Fitting a nanobody to a YdhG-like domain

How does a binder cover a largely nonpolar helical surface while also accommodating the acidic loop beside it? That is the problem posed by this site on the YdhG-like domain-containing protein of Bacteroides reticulotermitis. Every structure we discuss is a computed model, and every binding outcome is a prediction rather than a measurement.

Here is the target: MITTDQYYTKFEEPLKGALLALRTYILHTDPAIREGVRYKIPFFYYKEWRLAFLWVKKKNIILGIISDYRLCPDGSKKDGMRMITIDPNEDFEIEIISRELNKQIALYKEASIQS

And here is our starting nanobody: QVQLVESGGGLVQAGGSLRLSCAVSGRTFIIYTMGWFRQAPGKEREFVAGIIGYDGSTYVADSAKGRFTISRDNAKNSVYLQMDSLKPEDTALYYCAARHILRRRLGFGPEDFDYWGQGTQVTVSS

Backbone model:
Amino acid sequence: MITTDQYYTKFEEPLKGALLALRTYILHTDPAIREGVRYKIPFFYYKEWRLAFLWVKKKNIILGIISDYRLCPDGSKKDGMRMITIDPNEDFEIEIISRELNKQIALYKEASIQS
Amino acid sequence: QVQLVESGGGLVQAGGSLRLSCAVSGRTFIIYTMGWFRQAPGKEREFVAGIIGYDGSTYVADSAKGRFTISRDNAKNSVYLQMDSLKPEDTALYYCAARHILRRRLGFGPEDFDYWGQGTQVTVSS
């Protein structure tokens, strides 16, 4: 079983640094965020709900932002998902990443209060 | 917005030591790459030392290598510059600087940093 730290260290630059920067950013966006491994890639959770993942596709990073189906009122058993493609050689679009991540966290916070 | 406040400057004799501190407020400082710069009168601001937010890697300018050490204390949101074996040519105004870790430019020039403190004066007498 690969640990989260072992996942990041297996990549060469520029992927390694980009992944570590994204990991650090996501983990420090809210204190309820925790990291795990699912499908052999890093997954991030807000409490028990799936929030995001980092997936290396060829030379790019896919940041997936997840709407956990367990909070869907229509009874769907399929997570919603928005994917942001990140070139590790360029400055990241910080505003887009922040907006999408915080929007999903806000939805999870609201769901936690009303439960 | 992040705010940076330097302290620890002063007058010291050559061969002496000083420890500069930079208090970081407004945001969790681990999401910033931090740097120390200095500027002597009539000269351009130059890089002294830096520390990468996401992995803690440190870099020190050739002029300070072996004499200066950068460090951080995550609990206190503070970055430090330990300056040993000080020389008169180290006399300058020392600035703390920061840039977001998602800014992937790898330079350590002043133009590569977005946030700056007001500076703290270090004067080394012979």

Numbering runs sequentially along each chain, without an antibody scheme. At the outset, the binder's Ile30 in CDR1 and Tyr54 in CDR2 lie along the target's helix between Gly17 and His28. CDR3 spans that helix and the target's loop around Asp91 and Phe92. Each variant is made from, and compared with, the best so far, which we call the working design.

We begin in CDR3 with L102W, which for this binder is predicted to be about neutral. Leucine touches the target's Ala21, Leu22, Tyr25, Phe92 and Ile94. Tryptophan keeps the backbone hydrogen bond to Phe92 but gives up Ala21 and Leu22, and the binder's Tyr54 and His100 lose contacts too. The larger ring seems to bring no net benefit, so leucine stays.

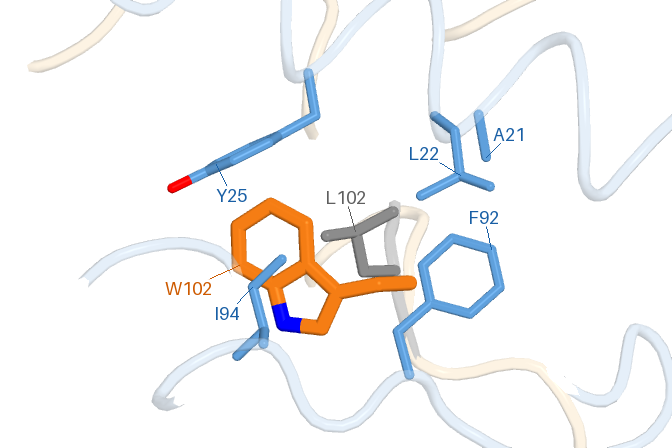
L102W beside target Ala21, Leu22, Tyr25, Phe92 and Ile94, with the old side chain gray, the new one orange and target residues blue. Each close-up shows one of several predicted models, with close polar atoms joined by dashes; only those that persist from model to model count as bonds in the text.

Next come I30E and R104F, and their computed consequence for complex formation is a gain. Glu30 keeps isoleucine's contact with target His28 but loses Thr24. In CDR3, Arg104 lies against the target's Gly17, Ala18, Glu90 and Phe92, with a backbone hydrogen bond to Asp91, whereas phenylalanine settles against Ala18, Pro88 and Phe92. A ring plausibly suits these nonpolar neighbors, though this variant cannot divide the credit. Both changes enter the working design.

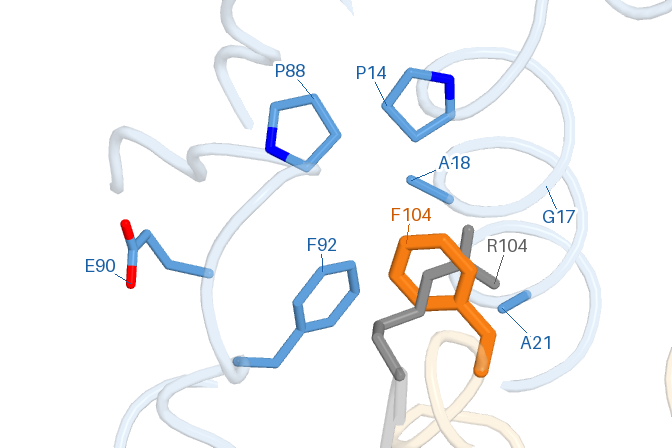
R104F among target residues including Ala18, Pro88, Glu90 and Phe92.

Binding after L106R and F108Y, both in CDR3, is predicted to improve. Leu106 has no lasting contact with the target, but arginine forms a salt bridge with its Asp91. Position 108 finds no stable partner with either ring. The charge pair is the likelier explanation, although the changes arrive together, and we keep both.

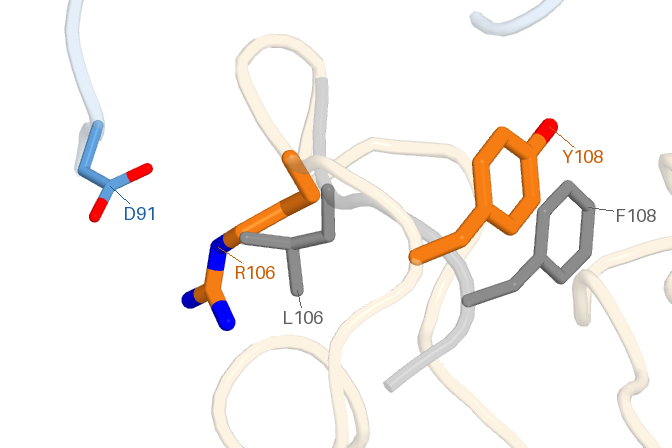
L106R and F108Y, shown with target Asp91.

The modeled effect of E30Y on binding is detrimental. Glutamate and tyrosine both rest against target His28, while the binder's Phe104 loses a contact it has by now made with target Ile86. Histidine may prefer an acidic neighbor, but the local contacts do not settle the matter. We keep Glu30.

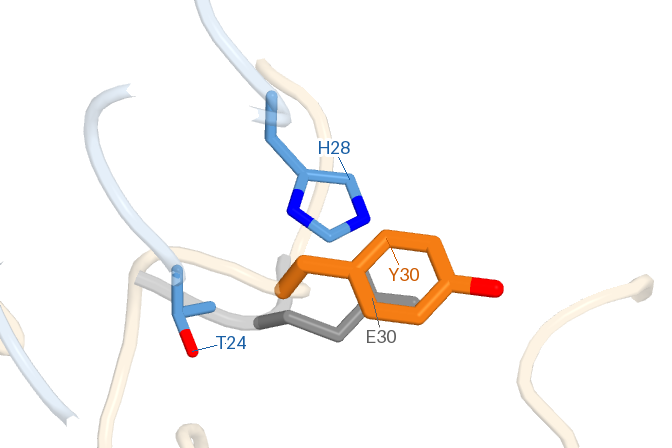
E30Y near target Thr24 and His28.

The computed verdict on Y54V is greatly reduced binding. Tyrosine stretches across the target's Gly17, Leu20, Ala21 and Thr24, while valine reaches only Leu20 and Ala21. The binder's Phe104 also trades target Ile86 and Pro88 for Gly17. Small glycine and alanine residues leave a shallow surface on a helix, which a broad ring probably covers better. Tyrosine stays.

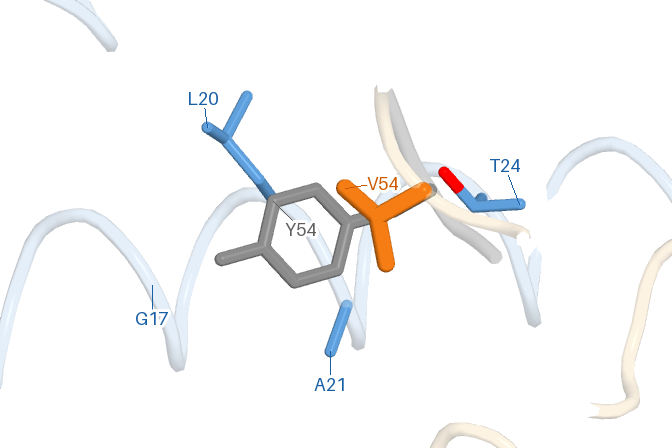
Y54V against target Gly17, Leu20, Ala21 and Thr24.

After R105H in CDR3, the binder is expected to bind more tightly. In the working design, Arg105 touches and hydrogen-bonds only to target Asn89. Histidine lies along Asn89, Glu90 and Asp91 and hydrogen-bonds to Asp91. Even beside an acidic loop, then, a compact polar fit may matter more than another positive charge. We carry His105 forward.

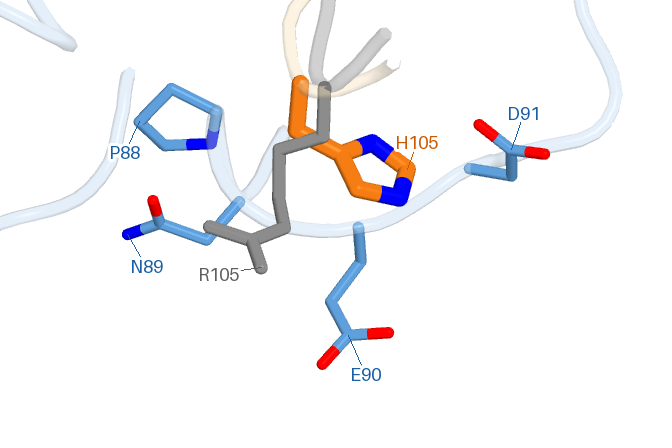
R105H beside target Pro88, Asn89, Glu90 and Asp91.

For this binder, T33N in CDR1 makes little difference to predicted binding. Neither threonine nor asparagine engages the target consistently, which may be why, although the binder's Glu30 does lose touch with target His28. The working design retains threonine.

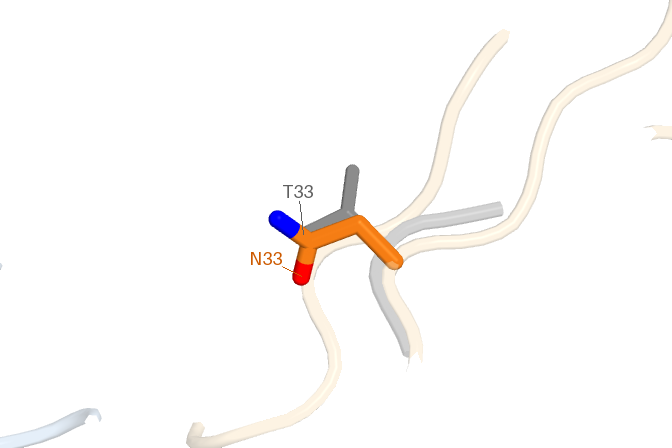
T33N, with no target residue near enough to be drawn.

Now take Y54L with H105V, whose predicted consequence for the complex is a large loss. The variant cannot be placed reliably on the target, so we have no new contacts to read. It removes both the ring on the target's helix and the side chain that hydrogen-bonds to target Asp91. Either could matter, and we adopt neither change.

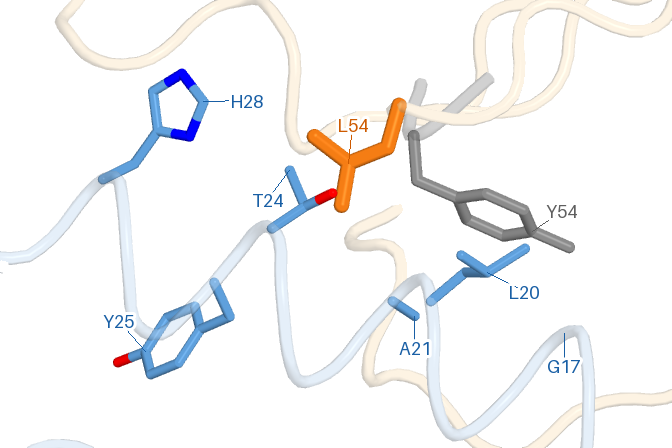
Y54L, with the variant laid onto the earlier design's pose, near target Gly17, Leu20, Ala21 and Thr24.

Binding after R103K, in CDR3, is predicted to fall sharply. Arginine lies against the target's Asp91 and Ile94 and hydrogen-bonds to the backbone of Phe92, while lysine keeps only Asp91. The binder's Phe104 gains a backbone hydrogen bond to target Asp91 but loses Leu22, and its His105 loses target Glu90. Since the charge is conserved, arginine's reach and flat, hydrogen-bonding tip are probably what count. Arg103 remains.

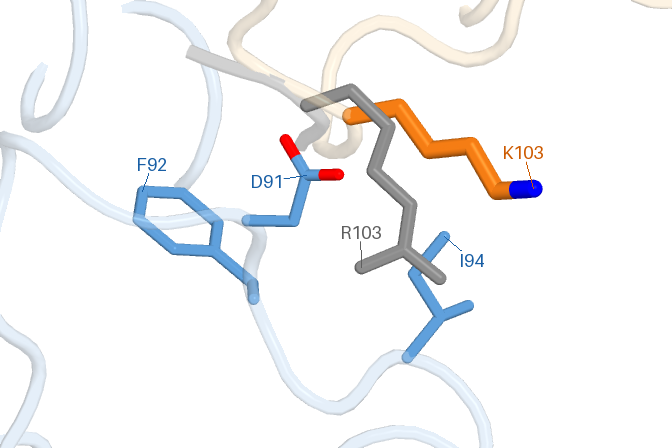
R103K with target Asp91, Phe92 and Ile94.

The effect of Y54M with L102I on computed binding is strongly detrimental. No trustworthy arrangement of the complex emerges. Methionine replaces the ring on the helix with a flexible chain, and isoleucine branches closer to the backbone, where leucine fits among the target's Leu22, Tyr25 and Phe92. This pair alone cannot apportion the blame, and both changes are dropped.

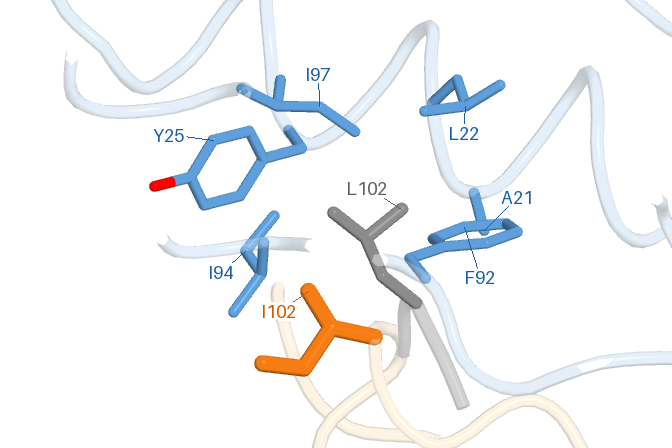
L102I amid target Ala21, Leu22, Tyr25, Phe92, Ile94 and Ile97.

The verdict on I101G with F104L, both in CDR3, is much weaker predicted binding. In the working design, Ile101 covers target Ala21 and Thr24, and Phe104 nestles among target Ala18, Ala21, Leu22, Ile86, Pro88 and Phe92. The variant's placement is too uncertain to describe, but both changes remove nonpolar surface, and glycine may also loosen the loop. Neither is kept.

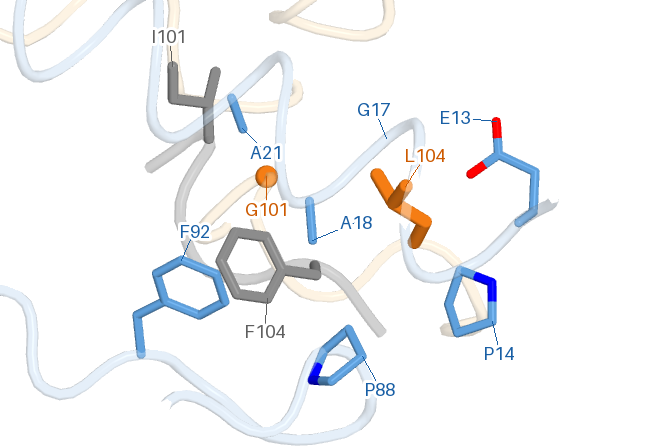
F104L and I101G near target residues including Ala18, Ala21, Pro88 and Phe92.

After L102I and R103Y, the binder is expected to bind far more loosely. The model offers no dependable contacts. We can only infer that reshaping Leu102, losing Arg103's hydrogen bond to the target backbone, or both, unsettles the middle of CDR3. The working design stands.

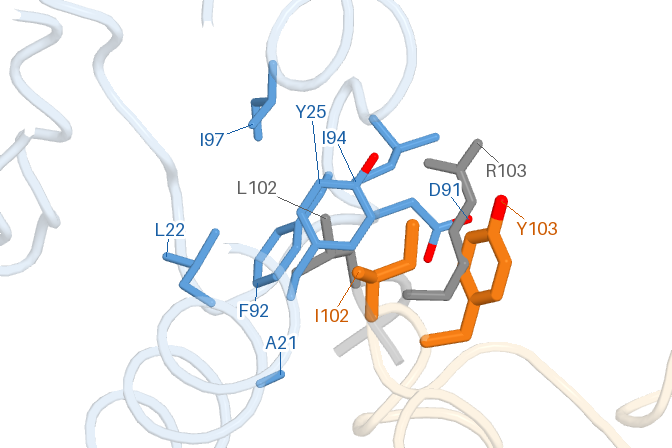
L102I and R103Y with target residues including Leu22, Tyr25, Asp91, Phe92 and Ile94.

For this binder, E30D with L102I is predicted to hinder binding severely. Aspartate shortens the side chain that meets target His28, and isoleucine alters the one between the target's helix and Phe92, but the resulting geometry is unresolved. Every variant containing L102I has fared badly, which makes it a suspect, though it never appears alone. We keep neither change.

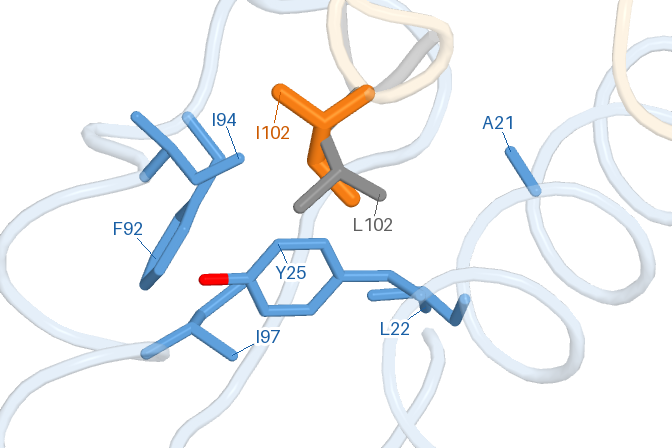
L102I, shown with target Ala21, Leu22, Tyr25, Phe92, Ile94 and Ile97.

Consider Y54M by itself, where the computed consequence is a large loss of binding. Tyrosine's contacts along the target's helix give way to no clearly defined complex. So this change is damaging without L102I, and together with valine it suggests that nonpolar character cannot stand in for tyrosine's shape. Tyr54 stays.

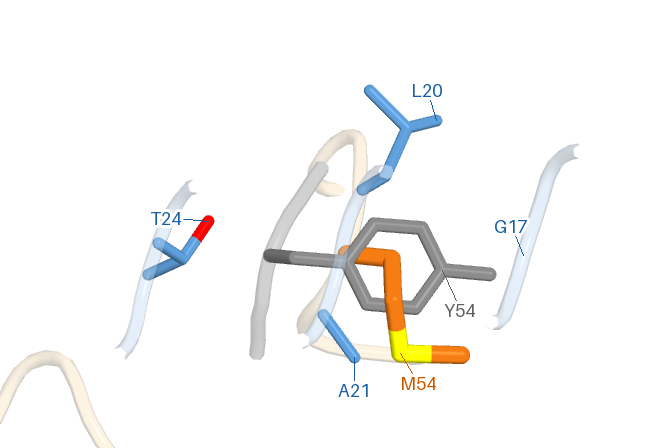
Y54M beside target Gly17, Leu20, Ala21 and Thr24.

Binding after F104R, which restores the starting residue, is predicted to be greatly reduced. Arginine leaves phenylalanine's nonpolar pocket for the target's Glu90 and Asp91. Meanwhile the binder's Arg103 loses its hydrogen bond to target Phe92, and its His105 no longer rests on target Asp91. This isolates the value of Phe104 in the working design, where it may also position its neighbors, and we retain it.

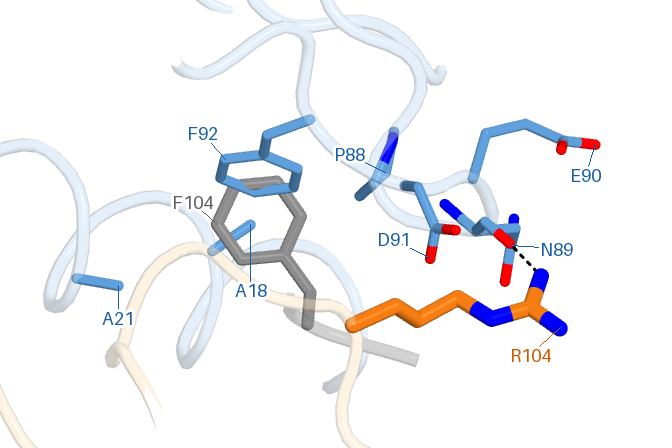
F104R among target residues including Ala18, Pro88, Glu90, Asp91 and Phe92.

The effect of R106Y on modeled binding is unfavorable. The salt bridge to target Asp91 disappears, and tyrosine, like the original leucine, finds no lasting partner. That supports the charge pair as the reason arginine helps, and Arg106 stays.

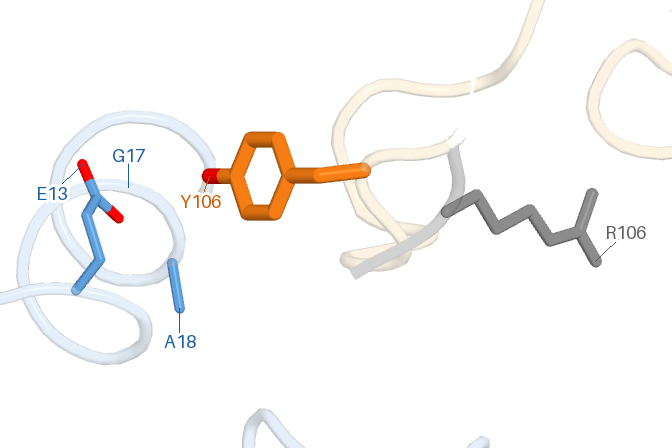
R106Y, with the old binder laid onto the new pose, near target Glu13, Gly17 and Ala18.

The best design overall therefore carries I30E, R104F, R105H, L106R and F108Y. It is predicted to bind far better than the start, with a confidently modeled interface.

Here is its sequence: QVQLVESGGGLVQAGGSLRLSCAVSGRTFEIYTMGWFRQAPGKEREFVAGIIGYDGSTYVADSAKGRFTISRDNAKNSVYLQMDSLKPEDTALYYCAARHILRFHRGYGPEDFDYWGQGTQVTVSS

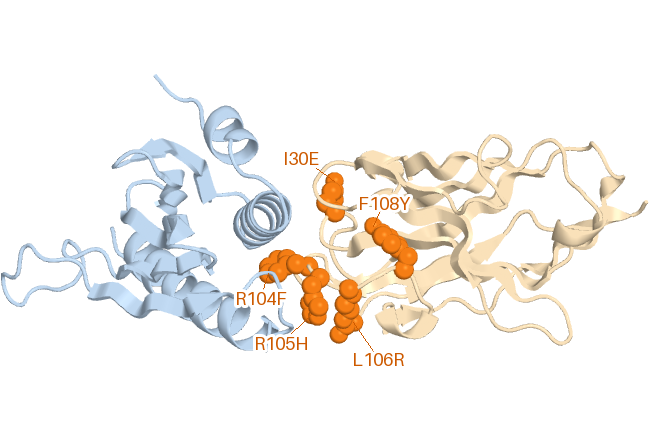
The whole final complex, with the target pale blue, the binder pale orange and side chains that differ from the start as orange spheres.

So what does this target want? The predictions favor a nonpolar core in which the binder's Tyr54 and Ile101 cover the helix, while Leu102 and Phe104 fill the space between helix and loop. Along the acidic loop, they favor binder Arg103 for its hydrogen bond to the target backbone, compact His105 for its hydrogen bond to target Asp91, and Arg106 for its salt bridge to the same residue. At the edge, glutamate is preferred to tyrosine at binder position 30, while positions 33 and 108 show no steady role in contact.

The predictions argue against aliphatic replacements for Tyr54, arginine at 104, and giving up the positive charge at 106. They also advise care with swaps that look conservative, such as lysine at 103 and possibly isoleucine at 102, because this surface appears to read the shape of a side chain as closely as its charge.